User: My target is a cupin type-2 domain-containing protein, and I have a 72-residue minibinder for it.

Target: MPKKLSDFPVHLGRGGLAATLPAFTGEMQWYEEYERLYPDDGAEGRLVSLHTFSSPWTMWEMHPKGHELVFCISGDLVLIRELPDGTEQRVALTAGDYAINPPGVWHTADVEGEASVVFITAGEGTCHRQRIPSDV

Starting binder: KKKKKEEILKEIEKLREEAKKLMKEIDEIIKKMNKQGNYFNRFRVYRKAGKKYKKLYKIFREIKELKAELKQ

This is the structural model for those sequences.
């Protein structure tokens, strides 16, 4: 039976492995369980997920140990990166577009309306920090 | 006129202090998440902080509205 990626993310692992993960909850416990499932994959493991957004992101995110593919499948997303020189790079994505976040690059996003996005993430060691709107 | 602007500035300061408290609470939750090992964190799925974020962004909206009033 087919599965919805938004409900059941996929782990891509060593040796060409593709495995369906438990039902996504978004809770810390889900991520902790995922980390225990494929301990030998380490930084080679990639999480494939789909999320739909209707508002700007509230946090910056950074993946220190690998690249992240950001693939817009519907709607419009503006990916915002903090470059090493301290400036912001804005990358507009619409359906069919993708961008790749290098390791160590803080990123966030704006959404006007709705966007559905597939992420392929080497997520070991991922960190967050708060995002503050510039006009407050 | 002068009093109204002073009242708006006081309200903005009150809202900023309330936001600062919420930001500290959210920051503690984020720090705890960052310490909990080598798991994937997704930027937007964060059940314990969700209500605090909703409240914080309402405050930010109120501040923006008050700042627009000052410019009139």
């Amino acid at each position: 039976m087919p599965k919805k990626l938004s409900d059941f993310p996929v782990h891509l692992g060593r040796g060409g492995l593709a495995a369906t993960l438990p039902a996504f909850t978004g809770e810390m416990q889900w991520y902790e369980e995922y980390e225990r499932l494929y301990p030998d994959d380490g930084a080679e493991g990639r999480l494939v997920s789909l999320h739909t957004f209707s508002s700007p992101w509230t946090m910056w995110e950074m993946h220190p140990k690998g690249h992240e593919l950001v693939f817009c499948i519907s709607g419009d997303l503006v990916l915002i990166r903090e470059l090493p020189d301290g400036t912001e790079q804005r990358v507009a994505l619409t359906a069919g577009d993708y961008a790749i976040n290098p390791p160590g690059v803080w990123h966030t996003a704006d959404v006007e309306g709705e966007a559905s996005v597939v992420f392929i993430t080497a997520g070991e060691g991922t960190c967050h920090r708060q995002r503050i709107p510039s006009d407050v | 006129k002068k009093k109204k602007k002073e009242e708006i500035l006081k309200e903005i300061e009150k809202l900023r202090e309330e936001a600062k408290k919420l930001m500290k609470e959210i920051d503690e939750i984020i720090k705890k998440m960052n310490k909990q090992g080598n798991y994937f964190n997704r930027f937007r799925v964060y059940r314990k902080a969700g209500k605090k974020y909703k409240k914080l962004y309402k405050i930010f909206r109120e501040i923006k509205e008050l700042k627009a009033e000052l410019k009139q």

What is the site like?

Reply: It spans the target's helix around Y31 and E35, a patch at T58 and M59, and the stretch from T121 to V136. The binder meets it with two helices and their connecting loop. All structures and binding effects here are computed and would need testing by experiment.

User: The binder's loop residue N38 touches target E35 and E124, while V45 in helix 2 has no stable partner. If N38G+V45I were the only change, would binding stay the same?

Reply: No, it is predicted to increase, and this becomes the parent sequence. G38 makes a backbone-to-backbone hydrogen bond with target G125, and I45 reaches target M59 and H128. Glycine's flexibility, isoleucine's extra bulk or both may help.

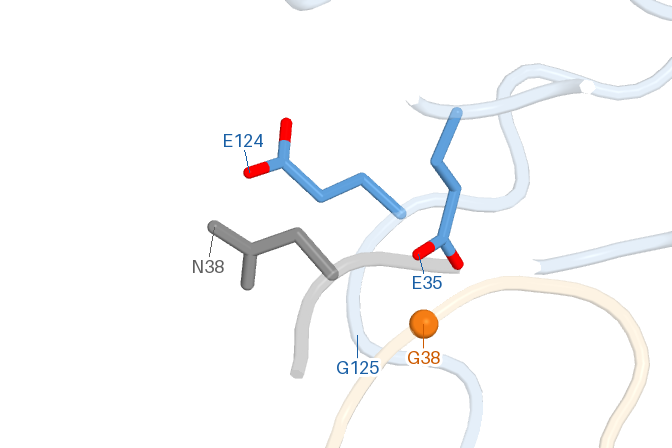
N38G near target E35, E124 and G125, with the old side chain gray, the new residue orange and target residues blue. In every panel, a dashed line is a polar contact in that particular model; only those that persist from model to model count as bonds in the text.

User: Binder F43 rests against target G26, Y31 and H51, and L56 grazes target Q130. F43Q+L56F: good idea or bad?

Reply: Bad idea; predicted binding drops. No reliable pose emerges, so contacts cannot explain why.

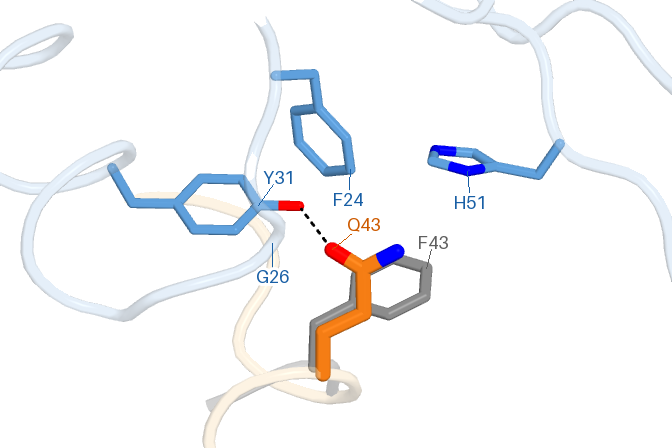
F43Q with target G26, Y31 and H51.

User: Binder Y46 hydrogen-bonds to target T58 and touches M59, while I63 meets target V136. Is Y46F+I63Q favourable?

Reply: No, it is predicted to be unfavourable. The pose is uncertain, so blaming the lost hydroxyl or the lost hydrophobic side chain is conjecture.

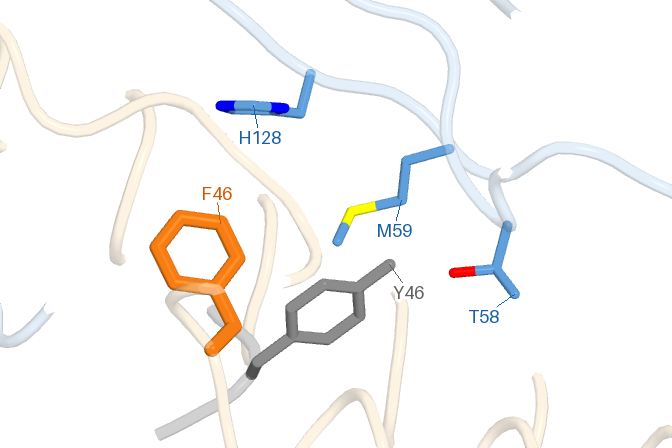
Y46F with target T58, M59 and H128.

User: In helix 1, binder M23 touches target I132 and bonds through its backbone to Q130. R47 in helix 2 brushes target E27. Evaluate M23Q+R47K.

Reply: Computed affinity increases, and both mutations are kept. Q23 retains the same contacts and K47 has no lasting partner, so the contacts leave the gain unexplained.

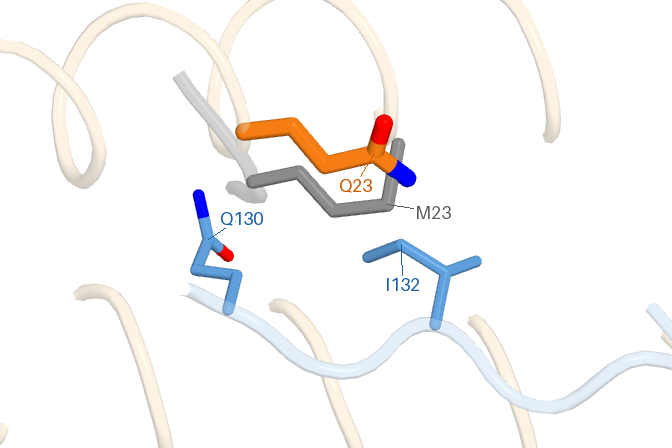
M23Q with target Q130 and I132.

User: Along helix 2, binder F43 touches target G26 and Y31, A49 is free, F60 meets target P133 and V136, and K64 salt-bridges target D135. Is F43A+A49I+F60Y+K64R an upgrade?

Reply: Yes, a predicted upgrade, and the new parent sequence. A43 fits against target E27, M28 and Y31, I49 grazes target M59, and Y60 and R64 preserve their predecessors' contacts. A small residue at 43 may sit better against the target helix, but no mutation is isolated.

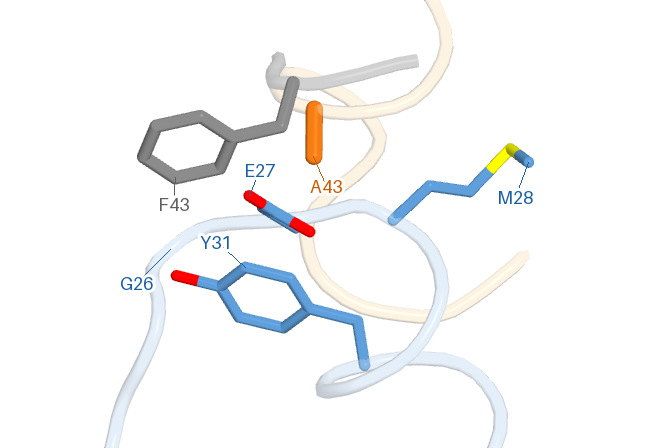
F43A with target G26, E27, M28 and Y31.

User: Binder Y39 lies against target Y34, E35, G123 and E124, and Y60 against target P133 and V136. Rate Y39E+Y60F: helps, hurts or neutral?

Reply: It hurts in the prediction. F60 keeps both partners, but E39 puts a negative charge near target E124, making repulsion a likely cause.

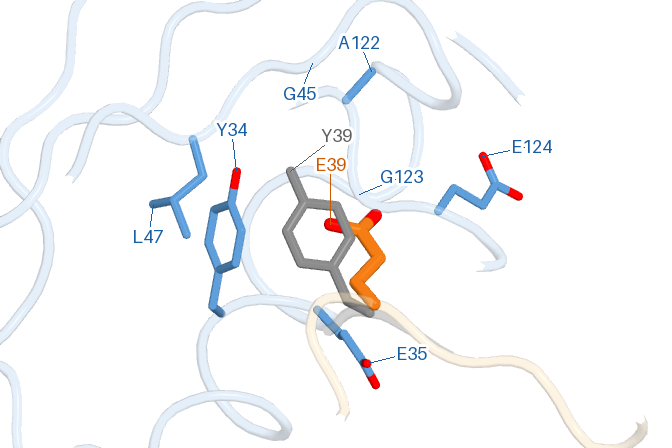
Y39E with target Y34, E35, G123 and E124.

User: Binder I30 in helix 1 contacts target M59 and H128, and Y57 in helix 2 contacts target T58. With only I30N+Y57E, would binding stay the same?

Reply: No, it is expected to fall sharply. N30 keeps target H128 but loses M59, and E57 hardly reaches target T58. These polar replacements probably cover the patch poorly.

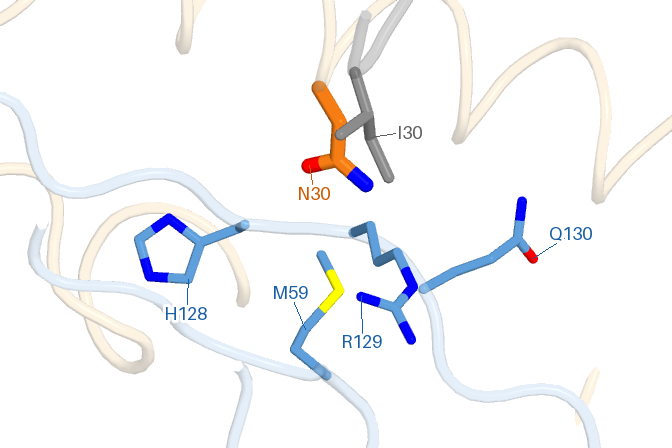
I30N with target M59, H128 and Q130.

User: Binder Y39 lies by target E35, and F40 among target Y31, L47, T121 and G123. R42 touches target H128, and R44 salt-bridges target E32 and E35. Y39F+F40Y+R42L+R44F: good idea or bad?

Reply: Bad idea; modelled binding drops. F39 holds its contacts and L42 adds some, but Y40 retains only target Y31, and F44 gives up both salt bridges. The hydroxyl at 40 may suit that largely nonpolar spot poorly.

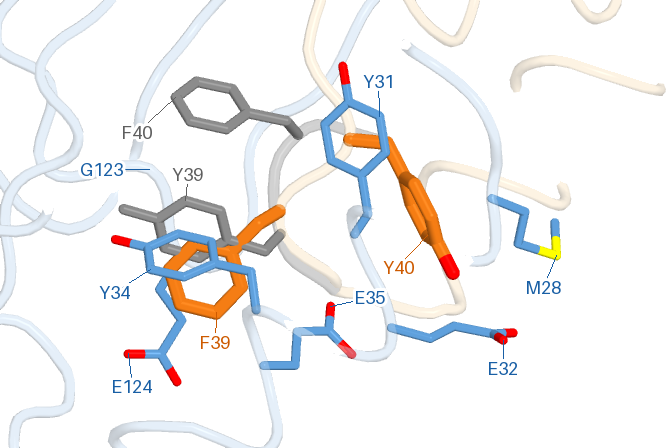
Y39F+F40Y with target Y31, Y34, E35 and G123.

User: Binder I26 touches target Q130, R42 touches H128, and I49 grazes M59. Binder Y53 bonds to target T58's backbone and contacts M59 and Q130. Is I26Y+R42Q+I49L+Y53L favourable?

Reply: No, it is computed to be unfavourable. Q42 and L49 keep similar contacts, Y26 only brushes target Q130, and L53 disengages. Losing tyrosine's reach and hydroxyl at 53 plausibly contributes.

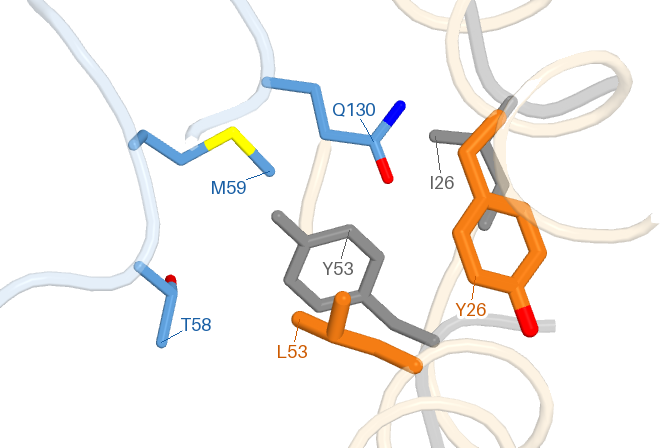
I26Y+Y53L with target T58, M59 and Q130.

User: At the start of helix 2, binder N41 skims target T126 and H128, and R42 touches H128. Evaluate N41P+R42L.

Reply: Predicted affinity increases, so the parent sequence takes both. P41 settles against target T126 and H128, and L42 keeps H128. Proline often suits a helix's first turn and may steady this one, though leucine could also contribute.

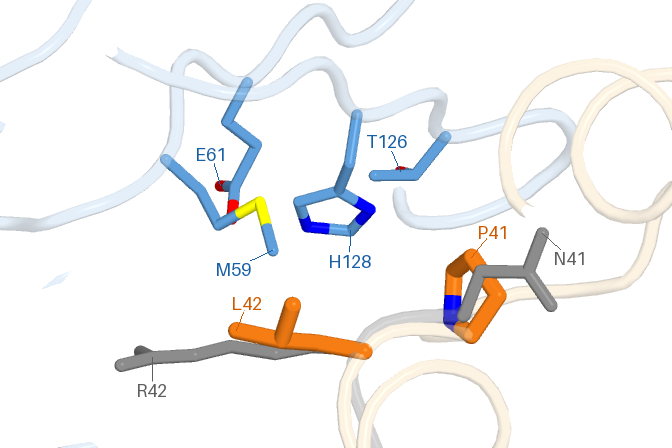
N41P+R42L with target M59, E61, T126 and H128.

User: Binder I26 and D27 contact target Q130, A43 meets target M28 and Y31, and Y53 bonds to target T58. Is I26R+D27G+A43G+Y53W an upgrade?

Reply: No, it is a large predicted downgrade. The pose shifts: R26 and G43 find new hydrogen bonds, but W53 loses contact and binder F40 leaves target L47, T121 and G123. Two glycines may loosen the helices, and tryptophan may fit poorly.

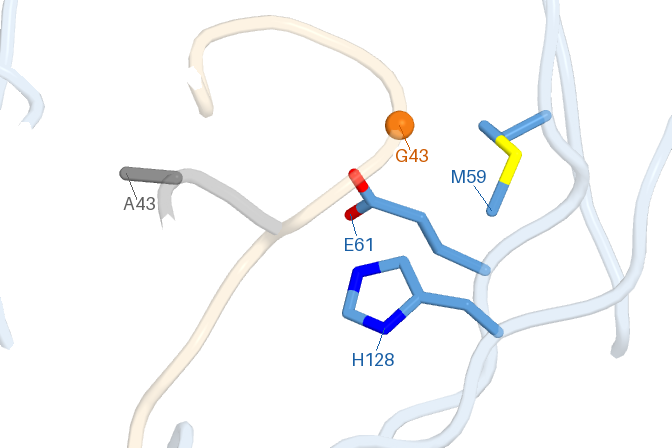
A43G with target M59, E61 and H128, the old binder overlaid on the new pose.

User: Binder G38 bonds to target G125, and F40 nestles among target Y31, Y34, L47, T121 and G123. Rate G38S+F40V: helps, hurts or neutral?

Reply: It hurts predicted binding badly. S38 loses its bond, and V40 trades all that packing for a backbone hydrogen bond to target H128. Valine is probably too short to replace the ring.

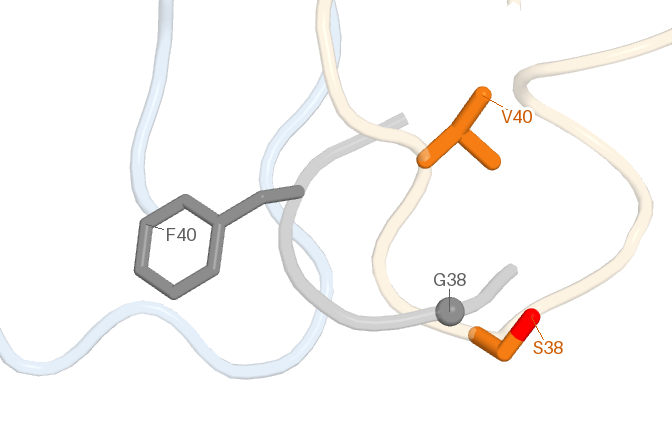
G38S+F40V, the old binder overlaid on the new pose, with no target residue close enough to draw.

User: Binder K67 bonds to the backbone of target D135, as G38 does to G125. With only G38S+K67I, would binding stay the same?

Reply: No, it is predicted to decrease. I67 touches target V136, but both hydrogen bonds disappear. Serine again loses target G125, suggesting that the loop needs a shape glycine adopts more easily.

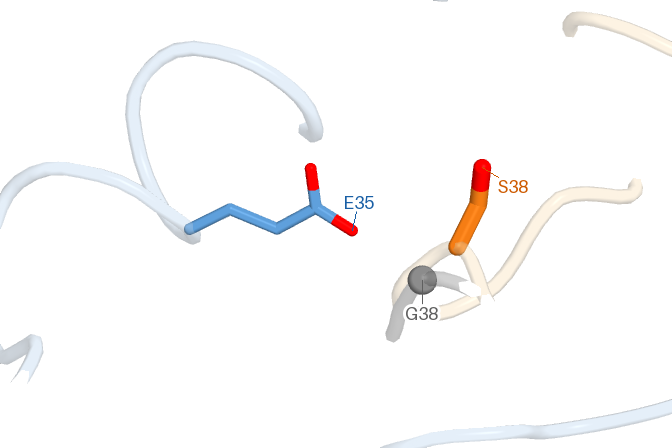
G38S with target E35.

User: Binder Y39 and F40 lie between the target helix and G123, R44 touches target M28, and Y53 bonds to target T58. Y39F+F40Y+R44F+Y53M: good idea or bad?

Reply: Bad idea; computed binding drops. F39 and F44 stay in contact, but Y40 merely grazes target T126, and M53 touches T58 without the hydrogen bond. Tyrosine again seems a poor fit at 40, though it is never tested alone.

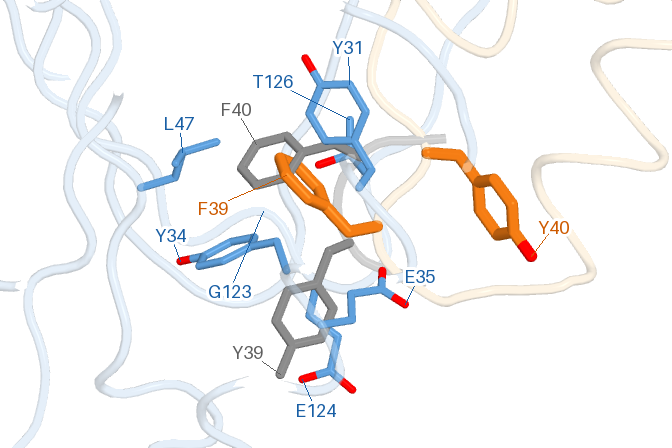
Y39F+F40Y with target Y31, Y34, E35, L47 and T126.

User: Binder R16 bonds to target V136's backbone and D27 to target Q130. Y39 touches target E35, G123 and E124, and R44 touches M28. Is R16L+D27W+Y39I+R44Q favourable?

Reply: No, the prediction is unfavourable. L16 only brushes target V136, W27 rests on target R129, I39 exchanges target E124 for Y34, and Q44 keeps M28. The two lost hydrogen bonds may contribute.

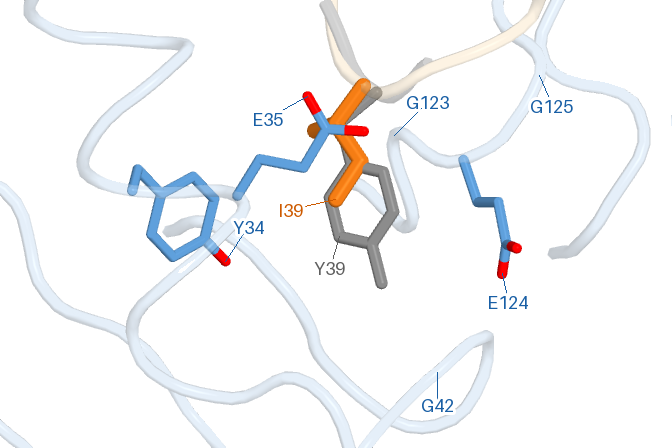
Y39I with target Y34, E35, G123 and E124.

User: Binder L56 grazes target Q130, and K67 bonds to target D135. Evaluate L56K+K67L.

Reply: Modelled affinity decreases. K56 gains a hydrogen bond to target Q130, while L67 loses the one to D135. Like isoleucine, leucine has no side-chain donor, which may explain the cost.

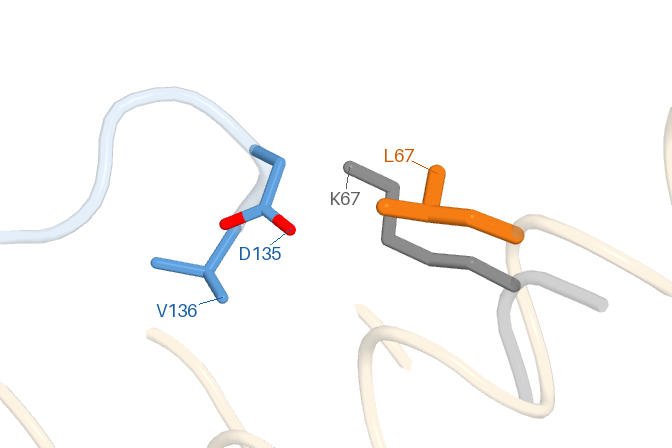
K67L with target D135 and V136.

User: Which design is best overall?

Reply: The one carrying M23Q+N38G+N41P+R42L+F43A+V45I+R47K+A49I+F60Y+K64R. It is predicted to bind far better than the start, with a confidently modelled interface.

Final binder: KKKKKEEILKEIEKLREEAKKLQKEIDEIIKKMNKQGGYFPLARIYKKIGKKYKKLYKIYREIRELKAELKQ

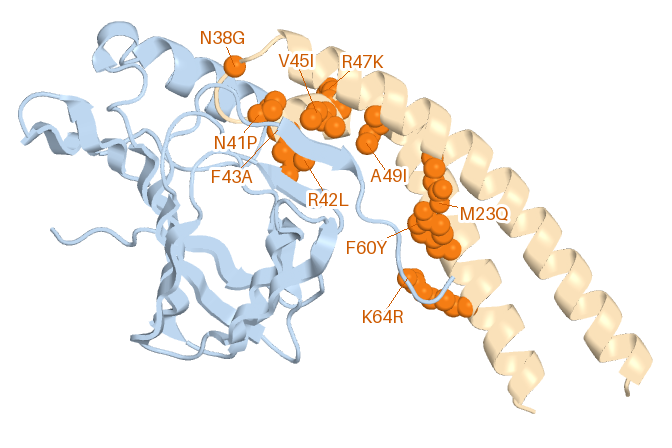
The final complex, with the target pale blue, the binder pale orange and side chains that differ from the start as orange spheres.

User: What does this target want from a binder?

Reply: Mutations always come in groups here, so individual preferences are inferences. In the binder's loop, the predictions favour flexible G38 beside target G125, aromatic Y39 by target E35, and F40's plain ring among target Y31, Y34 and L47. Next come binder P41, L42 and I45, offering nonpolar surface to target H128, and small A43 against the target helix.

The target's T58 and M59 patch appears to suit hydrophobic binder I30 and tyrosines at 46, 53 and 57, the first two hydrogen-bonding to T58. Toward the target's tail, the predictions favour packing from binder I26, Y60 and I63, hydrogen bonds from binder R16, D27, N34 and K67, and a salt bridge from R64 to target D135.

They disfavour binders with a negative charge at 39, serine at 38, tyrosine or valine at 40, added helical glycines, polar replacements at 30 and 57, or substitutions that remove the hydrogen bonds at 53 and 67.